Engineering an antibody Fv against a Bordetella DUF1488 family protein

The target is a DUF1488 family protein from Bordetella: MFDETARFSPNPKGVAFAFDDRGGDPCVGWVSVDALAELMGKDLSQSEALAAYEKHFCRIHAIVERKISVSQGSRVFVEDLFGA

The starting binder is an antibody Fv: VH: EVQLQESGPSLVKPSQTLSLTCSVTGDSVSSHARSWIRKFPGNKLEYMGYIVRDGSAGYHPSLKSRISITRDTSKNQHYLQLSSVTTEDTATYYCANLDFEYWGEGTLVTVSA VL: DIVLTQSPATLSVTPGDSVSLSCRASQSVSSLLHWYQQKSHESPRLLIKYASTLESGIPSRFSGSGSGTDFTLSINSVETEDFGMYFCQQSLYAPITFGGGTKLEIK

The two are predicted to dock like this:
Amino acid sequence: MFDETARFSPNPKGVAFAFDDRGGDPCVGWVSVDALAELMGKDLSQSEALAAYEKHFCRIHAIVERKISVSQGSRVFVEDLFGA
Amino acid sequence: EVQLQESGPSLVKPSQTLSLTCSVTGDSVSSHARSWIRKFPGNKLEYMGYIVRDGSAGYHPSLKSRISITRDTSKNQHYLQLSSVTTEDTATYYCANLDFEYWGEGTLVTVSA
Amino acid sequence: DIVLTQSPATLSVTPGDSVSLSCRASQSVSSLLHWYQQKSHESPRLLIKYASTLESGIPSRFSGSGSGTDFTLSINSVETEDFGMYFCQQSLYAPITFGGGTKLEIK
């Protein structure tokens, strides 16, 4: 499920969120506005960035879980949308 | 309405560079990531690589040494170049957007002596 | 690379039958598994994204299920326009990979 309390986080610009992973363990994450803009195909306001996270949370959460599993942190950038 | 159309030669000789153009209408080429995918004889699909909104590109590891994806915003086009082709590169080439919601019509490229 | 194994390779059915197509991933891809249809002489068409989300404009007789490694595309009451190739695709790991396809053909 997406985090209904997700927040815009400045410096660097992104959306911060929390969720339970597939094993039920708590995870925290962050996705850059640039990655969200890539998904939406346009520049985003703060409210649009939050909406973009909600629209794409399955992908974003899966990427966070993947990156944590290989000790690459919990931040999602543009290249991560392609499995990098 | 977003439309994508591939163009380029249908026949390329081994060792040459395959060059294809994807023309975008109904959207700016720089608004979304743009991808190239190819389909080999036998229905095998292979993701080749992408160019993202800021102009940086990423490539399939097996192609990295001979592939280039670029764009020209003023022409609203993006391009695939694949150097040193062999008959194994014979395929139908497609351009698509990030999530593959829009695909071009595809263009068959045959690599033959 | 993540290998997506689709089965069966060919599925022969009569219009009106209900069918299920399988896609198995070599390791978990979470829900980042997507389904495409490709008819003869056409480009691929996105049907299902994120395992179960029906793309806008796709008939409701199509549905998807699964998570992790085992995924299913279901077609309730196959129509004549549904015959063609079906591919699954994962987007969690680089490189992005596709399954080998299932051909849905008329019996």

Residues are numbered sequentially along each chain. Binder residues are marked heavy or light, and unmarked residues belong to the target. The site combines helical residues, including acidic Glu38, basic Arg59 and Arg66, and hydrophobic Ile63, Val78 and Phe82, with loop residues Gly41 to Asp43, Gly83 and Ala84. At the start, the heavy chain covers Glu38 and Phe82, the light chain covers Arg66 and Gly83, and both reach Arg59.

All structures and binding changes here are computed predictions, not measurements. Each variant is made from, and compared with, the best design so far, called the reference.

1. For light Leu32 to Val with light Tyr93 to Arg, predicted binding is lower. The leucine rests against Arg59 and Ala62, whereas the shorter valine reaches only Arg59. The new arginine lies against Arg66, as the tyrosine does, but brings like charges together. Either lost packing or repulsion could be responsible, and the starting design remains the reference.

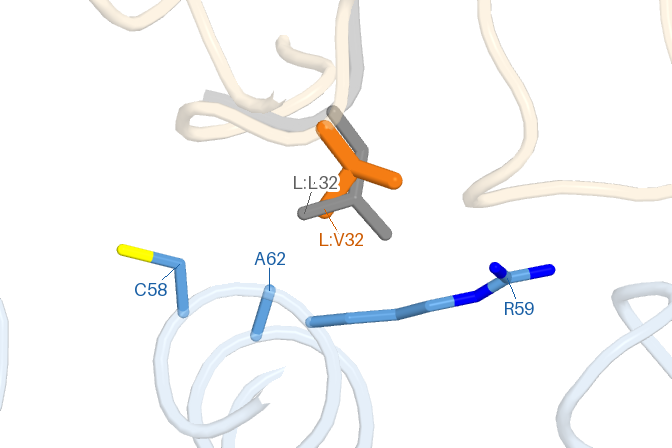
Light Leu32 to Val near Cys58, Arg59 and Ala62, with the old side chain gray, the new one orange and target residues blue. These views use one predicted model apiece and draw its polar contacts as dashes; the text goes by what most predictions agree on, which may be fewer bonds.

2. The predicted affinity for light Ala94 to Tyr is compromised. Both residues touch Gly83 and share a backbone hydrogen bond with it, and tyrosine also reaches Ala84. The contacts do not explain the decline, though the ring may be awkward to fit beside the target's chain end. Alanine stays.

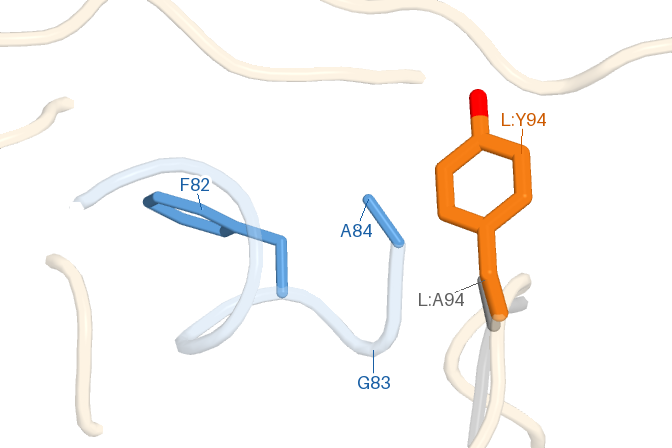
Light Ala94 to Tyr, with Phe82, Gly83 and Ala84.

3. The heavy Val52 to Leu variant is expected to bind less avidly than the reference. Valine fits against Glu38, Val78 and Phe82. Leucine gives up Val78, and heavy Ala33 loses its packing and backbone hydrogen bond with Glu38. The longer side chain probably disturbs a close fit, and it is not kept.

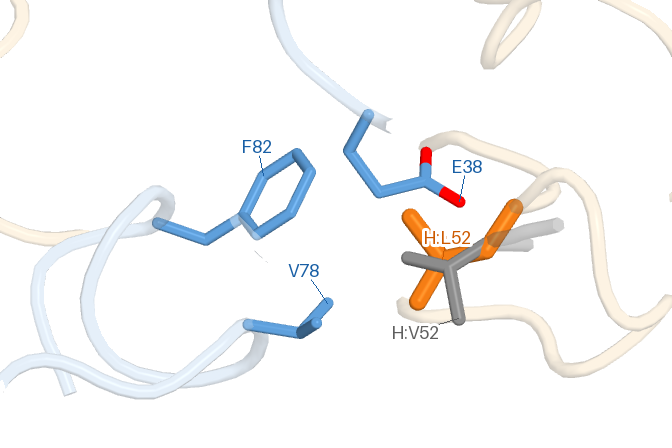
Heavy Val52 to Leu, with Glu38, Val78 and Phe82.

4. Heavy Tyr50 to Arg moves predicted binding up relative to the reference. Both side chains lie against Phe82, and heavy Ala33 loses its packing with Glu38, so the contacts offer no clear reason. A positive charge may suit the neighborhood of Glu79, although no salt bridge appears. This variant becomes the reference.

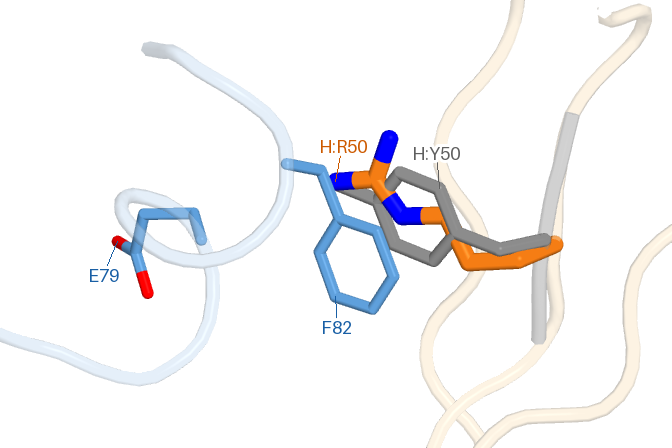
Heavy Tyr50 to Arg, with Glu79 and Phe82.

5. The variant with heavy Arg53 to Tyr and light Ser31 to Leu is predicted to be strongly affinity-reducing. In the reference, heavy Arg53 lies along Ala37, Glu38 and Lys42, makes a backbone hydrogen bond to Glu38 and forms a salt bridge with Asp43. Light Ser31 only grazes Cys58. The variant cannot be placed reliably on the target, so its contacts are unknown. Losing the arginine is the likelier cause, but the changes are not separated, and both are dropped.

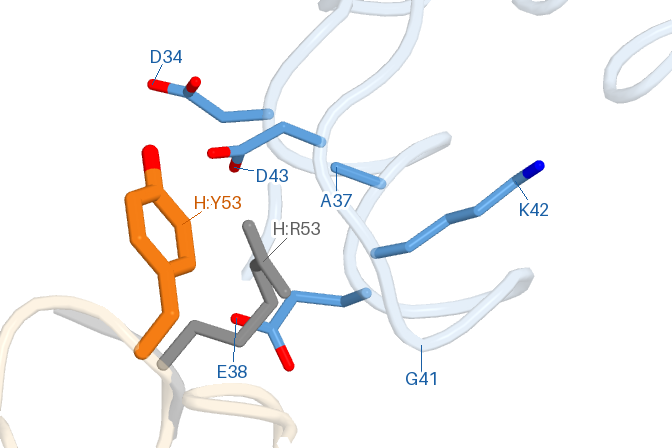
Heavy Arg53 to Tyr, with Ala37, Glu38, Lys42 and Asp43.

6. What heavy Glu101 to Ala does is reduce predicted binding. Neither residue holds a steady contact with the target, but nearby heavy Asp99 loses its salt bridge to Arg59. The effect therefore seems indirect, perhaps passing through the shape of the CDR-H3 loop. The reference is unchanged.

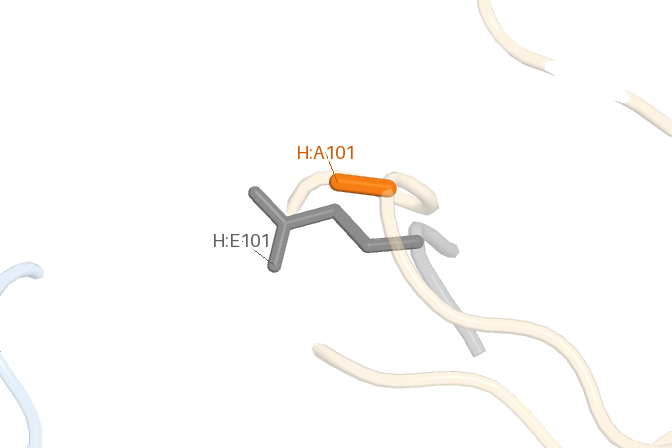
Heavy Glu101 to Ala, with no target residue close enough to show.

7. For light Tyr50 to Asp, modelled binding is lower. Tyrosine both leans on Arg59 and hydrogen bonds to it. Aspartate has the complementary charge but makes no lasting contact, presumably because it is too short. Light Ile96 also loses its contact with Phe82. Tyrosine is retained.

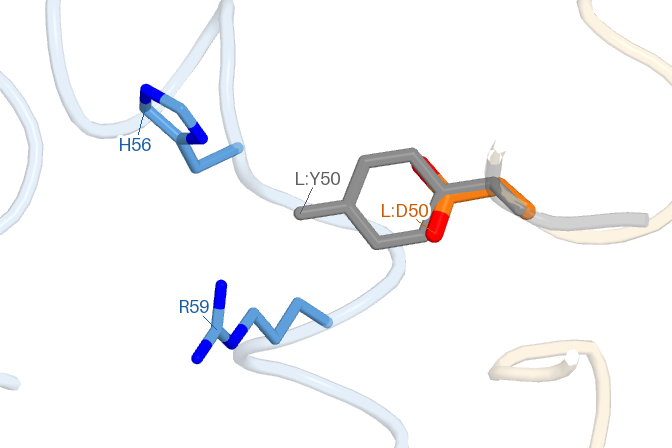
Light Tyr50 to Asp, with His56 and Arg59.

8. The computed affinity for light Ser91 to Asp is compromised. Serine only brushes Leu81 and Gly83, whereas aspartate forms a salt bridge with Arg59. However, heavy Asp99 loses its own bridge to that arginine. The binder apparently trades one ion pair for another while paying to strip water from an extra charge. The change is dropped.

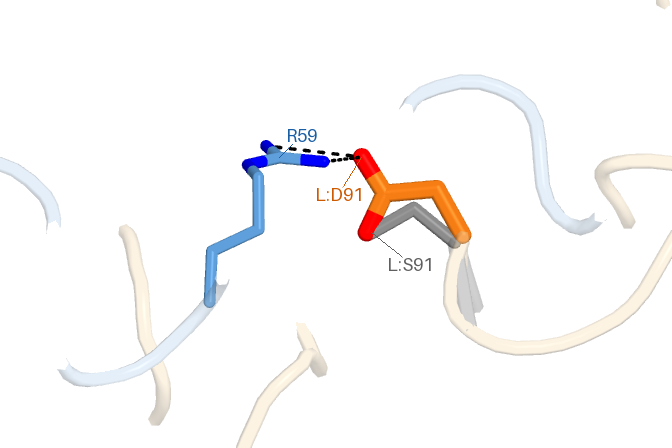
Light Ser91 to Asp, with Arg59.

9. The variant with light Leu32 to Val and light Ala94 to Ser is expected to bind less avidly than the reference. Serine preserves the alanine's contacts with Gly83. Valine again fails to reach Ala62, and light Tyr50 loses its hydrogen bond to Arg59, as it also does in variant 1. The repetition casts suspicion on valine without isolating it. Neither change is kept.

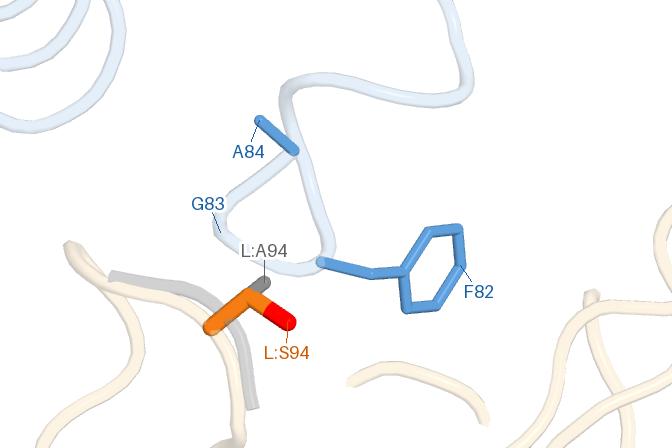
Light Ala94 to Ser, with Phe82, Gly83 and Ala84.

10. Heavy Ser31 to Thr, heavy Arg53 to Ser and heavy Leu98 to Ile together send predicted binding far down. Threonine lets go of Gly41. Serine at heavy position 53 hydrogen bonds to Glu38 but lacks the arginine's packing and its salt bridge to Asp43. Isoleucine keeps the leucine's contacts with Glu38, Leu39 and Phe82 and adds Leu81, while heavy Ala33 and light Ile96 part from Phe82. Removing the arginine again looks costly, though the other changes may contribute. The reference stands.

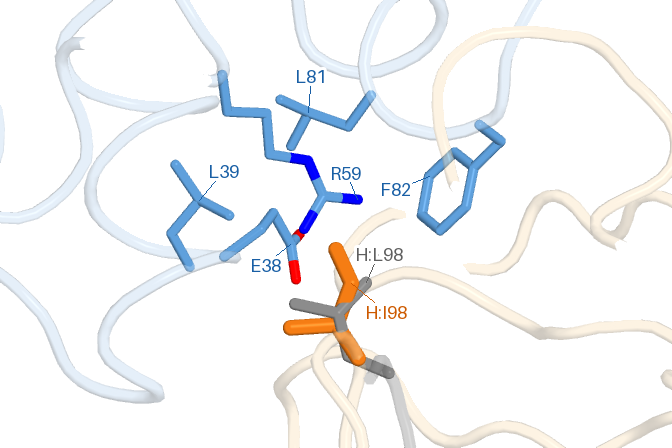
Heavy Leu98 to Ile, with Glu38, Leu39, Leu81 and Phe82.

11. The variant with heavy Glu101 to Ala, light Ser91 to Thr and light Tyr93 to Val is predicted to be affinity-enhancing. Valine takes over the tyrosine's contact with Arg66, and threonine, like serine, only skims the target. Around them, the hydrogen bonds rearrange. Light Leu92 trades its backbone bond to Arg66 for one to the backbone of Ala84, light Gln27 bonds to Arg66, and light Ala94 releases its bond to Gly83. Heavy Ala33 regains its packing with Glu38, while heavy Asp99 again loses Arg59. Since heavy Glu101 to Ala is unfavorable alone, the gain probably depends on the light changes, which may reseat CDR-L3. All three enter the new reference.

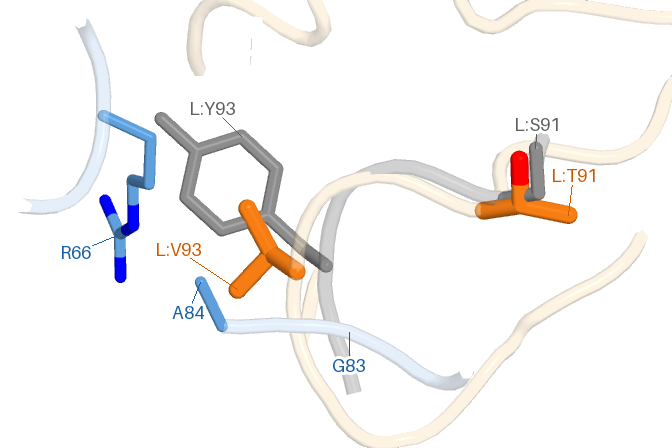
Light Tyr93 to Val and light Ser91 to Thr, with Arg66, Gly83 and Ala84.

12. What heavy Ala33 to Thr does is leave predicted binding about as it was. Threonine keeps the backbone hydrogen bond to Glu38 and the contact with Phe82, and replaces packing against Glu38 with a further hydrogen bond. Elsewhere, light Ala94 loses a backbone bond to Ala84. Gain and loss may cancel, and the reference keeps alanine.

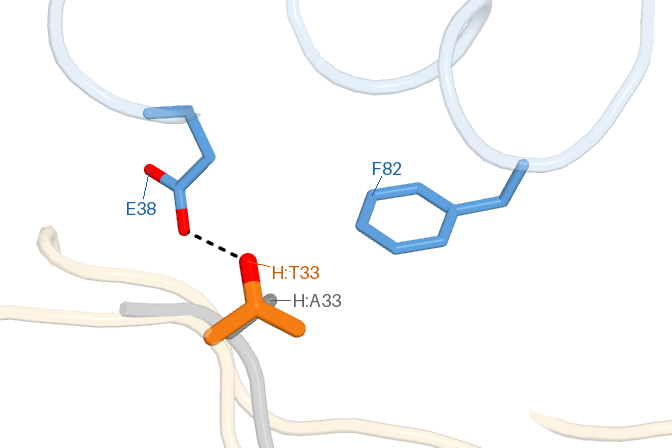
Heavy Ala33 to Thr, with Glu38 and Phe82.

13. For light Leu92 to Ile, light Val93 to Leu and light Ile96 to Ala, predicted binding is far lower. The new isoleucine still meets Ala62 and Arg66 but loses Ile63 and the backbone bond to Ala84. The new leucine stays against Arg66. Alanine gains a backbone bond to Gly83 but gives up Phe82. Heavy Ala33 also leaves Phe82, and heavy Leu98 leaves Glu38 and Leu39. These hydrophobic exchanges appear to loosen the fit of both chains, and none is kept.

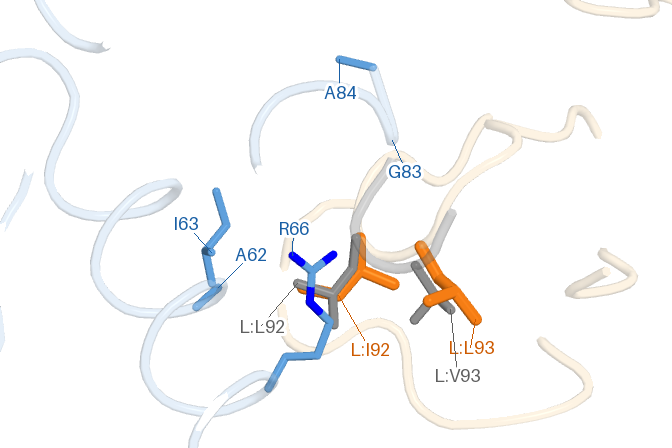
Light Leu92 to Ile and light Val93 to Leu, with Ala62, Ile63, Arg66 and Ala84.

14. The modelled affinity for heavy Arg53 to Val with light Leu92 to Trp is severely compromised. No dependable structure of the complex emerges, so any explanation rests on the old contacts. Valine cannot replace the salt bridge to Asp43, and tryptophan may be too large for the leucine's place against Ala62, Ile63 and Arg66. Both changes are discarded.

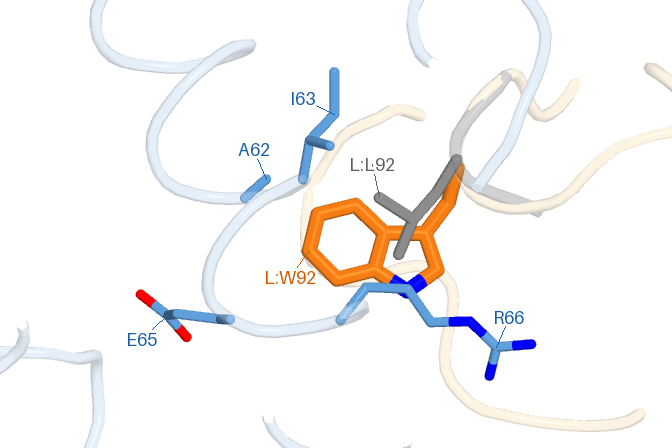
Light Leu92 to Trp, overlaid on the reference pose, with Ala62, Ile63, Glu65 and Arg66.

15. The variant with heavy Ser31 to Lys, heavy Arg50 to Tyr and light Val93 to Tyr is expected to bind far less avidly than the reference. Lysine settles against Gly41, which serine only grazes, and the restored tyrosines still meet Phe82 and Arg66, respectively. The light chain's earlier backbone bonds to Arg66 and Gly83 return, while the bonds from light Gln27 to Arg66 and light Leu92 to Ala84 disappear. This suggests that light position 93 helps select the arrangement, although the loss cannot be assigned to one change. The reference holds.

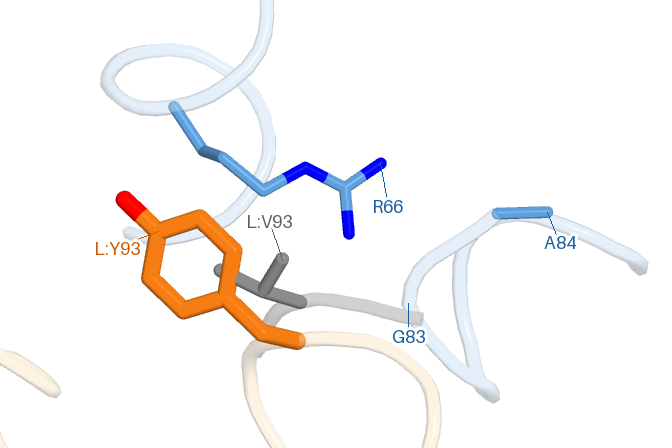
Light Val93 to Tyr, with Arg66, Gly83 and Ala84.

16. Heavy Arg34 to Trp with light Thr91 to Asn moves predicted binding up. Neither residue at heavy position 34 steadily touches the target. Asparagine keeps the threonine's glancing contacts with Leu81, Phe82 and Gly83 and also brushes Arg59. Heavy Asp99 recovers its salt bridge to Arg59, though heavy Leu98 loses Leu39. The neutral amide may sit beside this ion pair without competing as aspartate seems to, or tryptophan may adjust the loops from within. Both changes pass into the new reference.

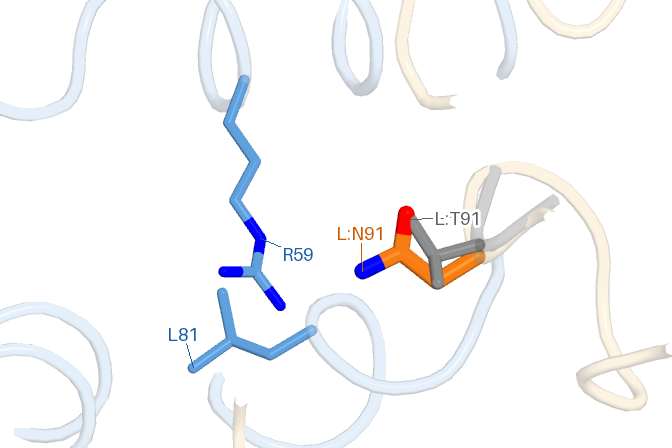
Light Thr91 to Asn, with Arg59 and Leu81.

17. The variant with heavy Arg50 to Asn and light Val93 to Pro is predicted to be strongly affinity-reducing. Asparagine still meets Phe82 but carries no charge, and proline keeps only a faint contact with Arg66. Light Leu92 and light Ala94 both lose their backbone bonds to Ala84, and the bridge from heavy Asp99 to Arg59 breaks. Proline's constrained backbone plausibly distorts CDR-L3, and losing the arginine may add to the cost. Neither change is adopted.

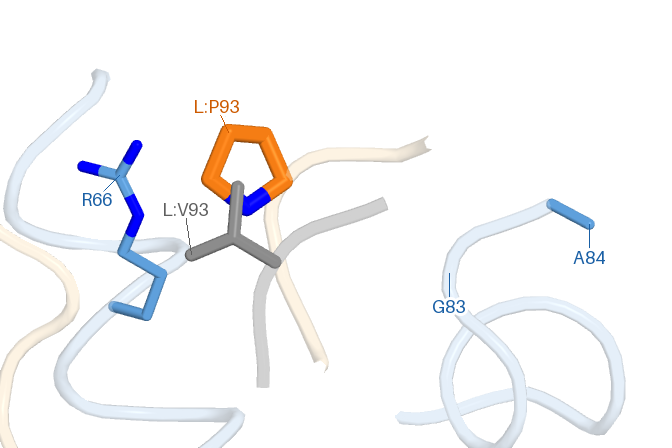
Light Val93 to Pro, with Arg66, Gly83 and Ala84.

18. What heavy Arg50 to Tyr, heavy Val52 to Ala and light Val93 to Tyr do together is greatly reduce predicted binding. The heavy tyrosine touches Ala84 as well as Phe82, but alanine reaches only Phe82, giving up Glu38 and Val78. The light tyrosine stays against Arg66, while light Gln27 loses its hydrogen bond there and light Tyr50 loses its bond to Arg59. An underfilled heavy position 52 probably compounds the two reversions. The reference is retained.

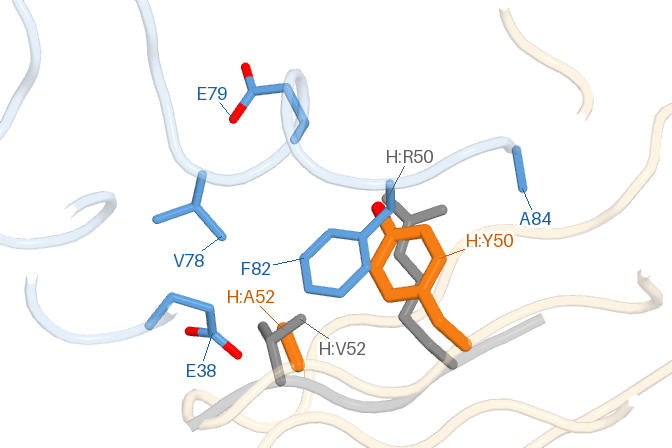
Heavy Val52 to Ala and heavy Arg50 to Tyr, with Glu38, Val78, Phe82 and Ala84.

The best design overall is variant 16, which has a confidently modelled interface and is predicted to bind far better than the start. It differs from the start by heavy Arg34 to Trp, heavy Tyr50 to Arg, heavy Glu101 to Ala, light Ser91 to Asn and light Tyr93 to Val.

Its sequence is: VH: EVQLQESGPSLVKPSQTLSLTCSVTGDSVSSHAWSWIRKFPGNKLEYMGRIVRDGSAGYHPSLKSRISITRDTSKNQHYLQLSSVTTEDTATYYCANLDFAYWGEGTLVTVSA VL: DIVLTQSPATLSVTPGDSVSLSCRASQSVSSLLHWYQQKSHESPRLLIKYASTLESGIPSRFSGSGSGTDFTLSINSVETEDFGMYFCQQNLVAPITFGGGTKLEIK

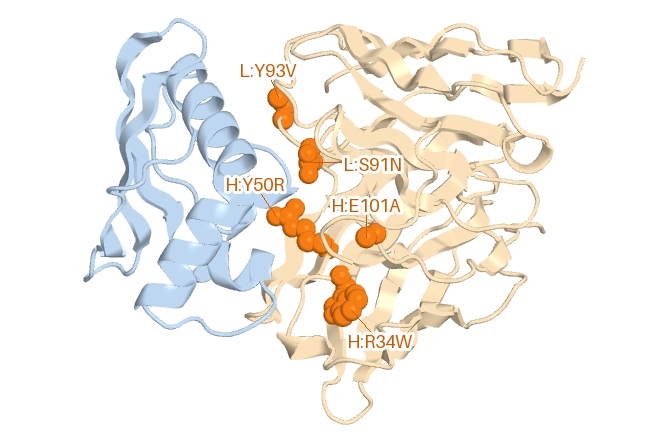
The final complex, with the target pale blue, the binder pale orange and side chains that differ from the start as orange spheres.

On the heavy side, the predictions favor a long, positive side chain at position 53, where arginine spans Ala37, Glu38 and Lys42 and pairs with Asp43. Heavy Ala33 adds a backbone hydrogen bond to Glu38, and threonine is tolerated there. Phe82 is best surrounded by heavy Arg50, heavy Val52, heavy Leu98 and light Ile96. Arginine at heavy position 50 is the only gain shown by a single change.

Around the target's arginines, the predictions favor heavy Asp99 as the charged partner of Arg59, supported by the reach of light Tyr50 and light Leu32 and a neutral residue at light position 91. Near Arg66 they favor light Leu92, a compact light Val93 and a small light Ala94, with the loop backbone bonded to Ala84 and light Gln27 bonded to Arg66. Heavy Trp34 and heavy Ala101 belong to favorable combinations but have no demonstrated benefit alone.

The predictions disfavor aspartate at light position 50 or 91, tyrosine at light position 94 and resizing heavy Val52. On the evidence of combined changes, they also disfavor replacing heavy Arg53 or light Leu92, shortening light Leu32 or light Ile96, and placing arginine or proline at light position 93.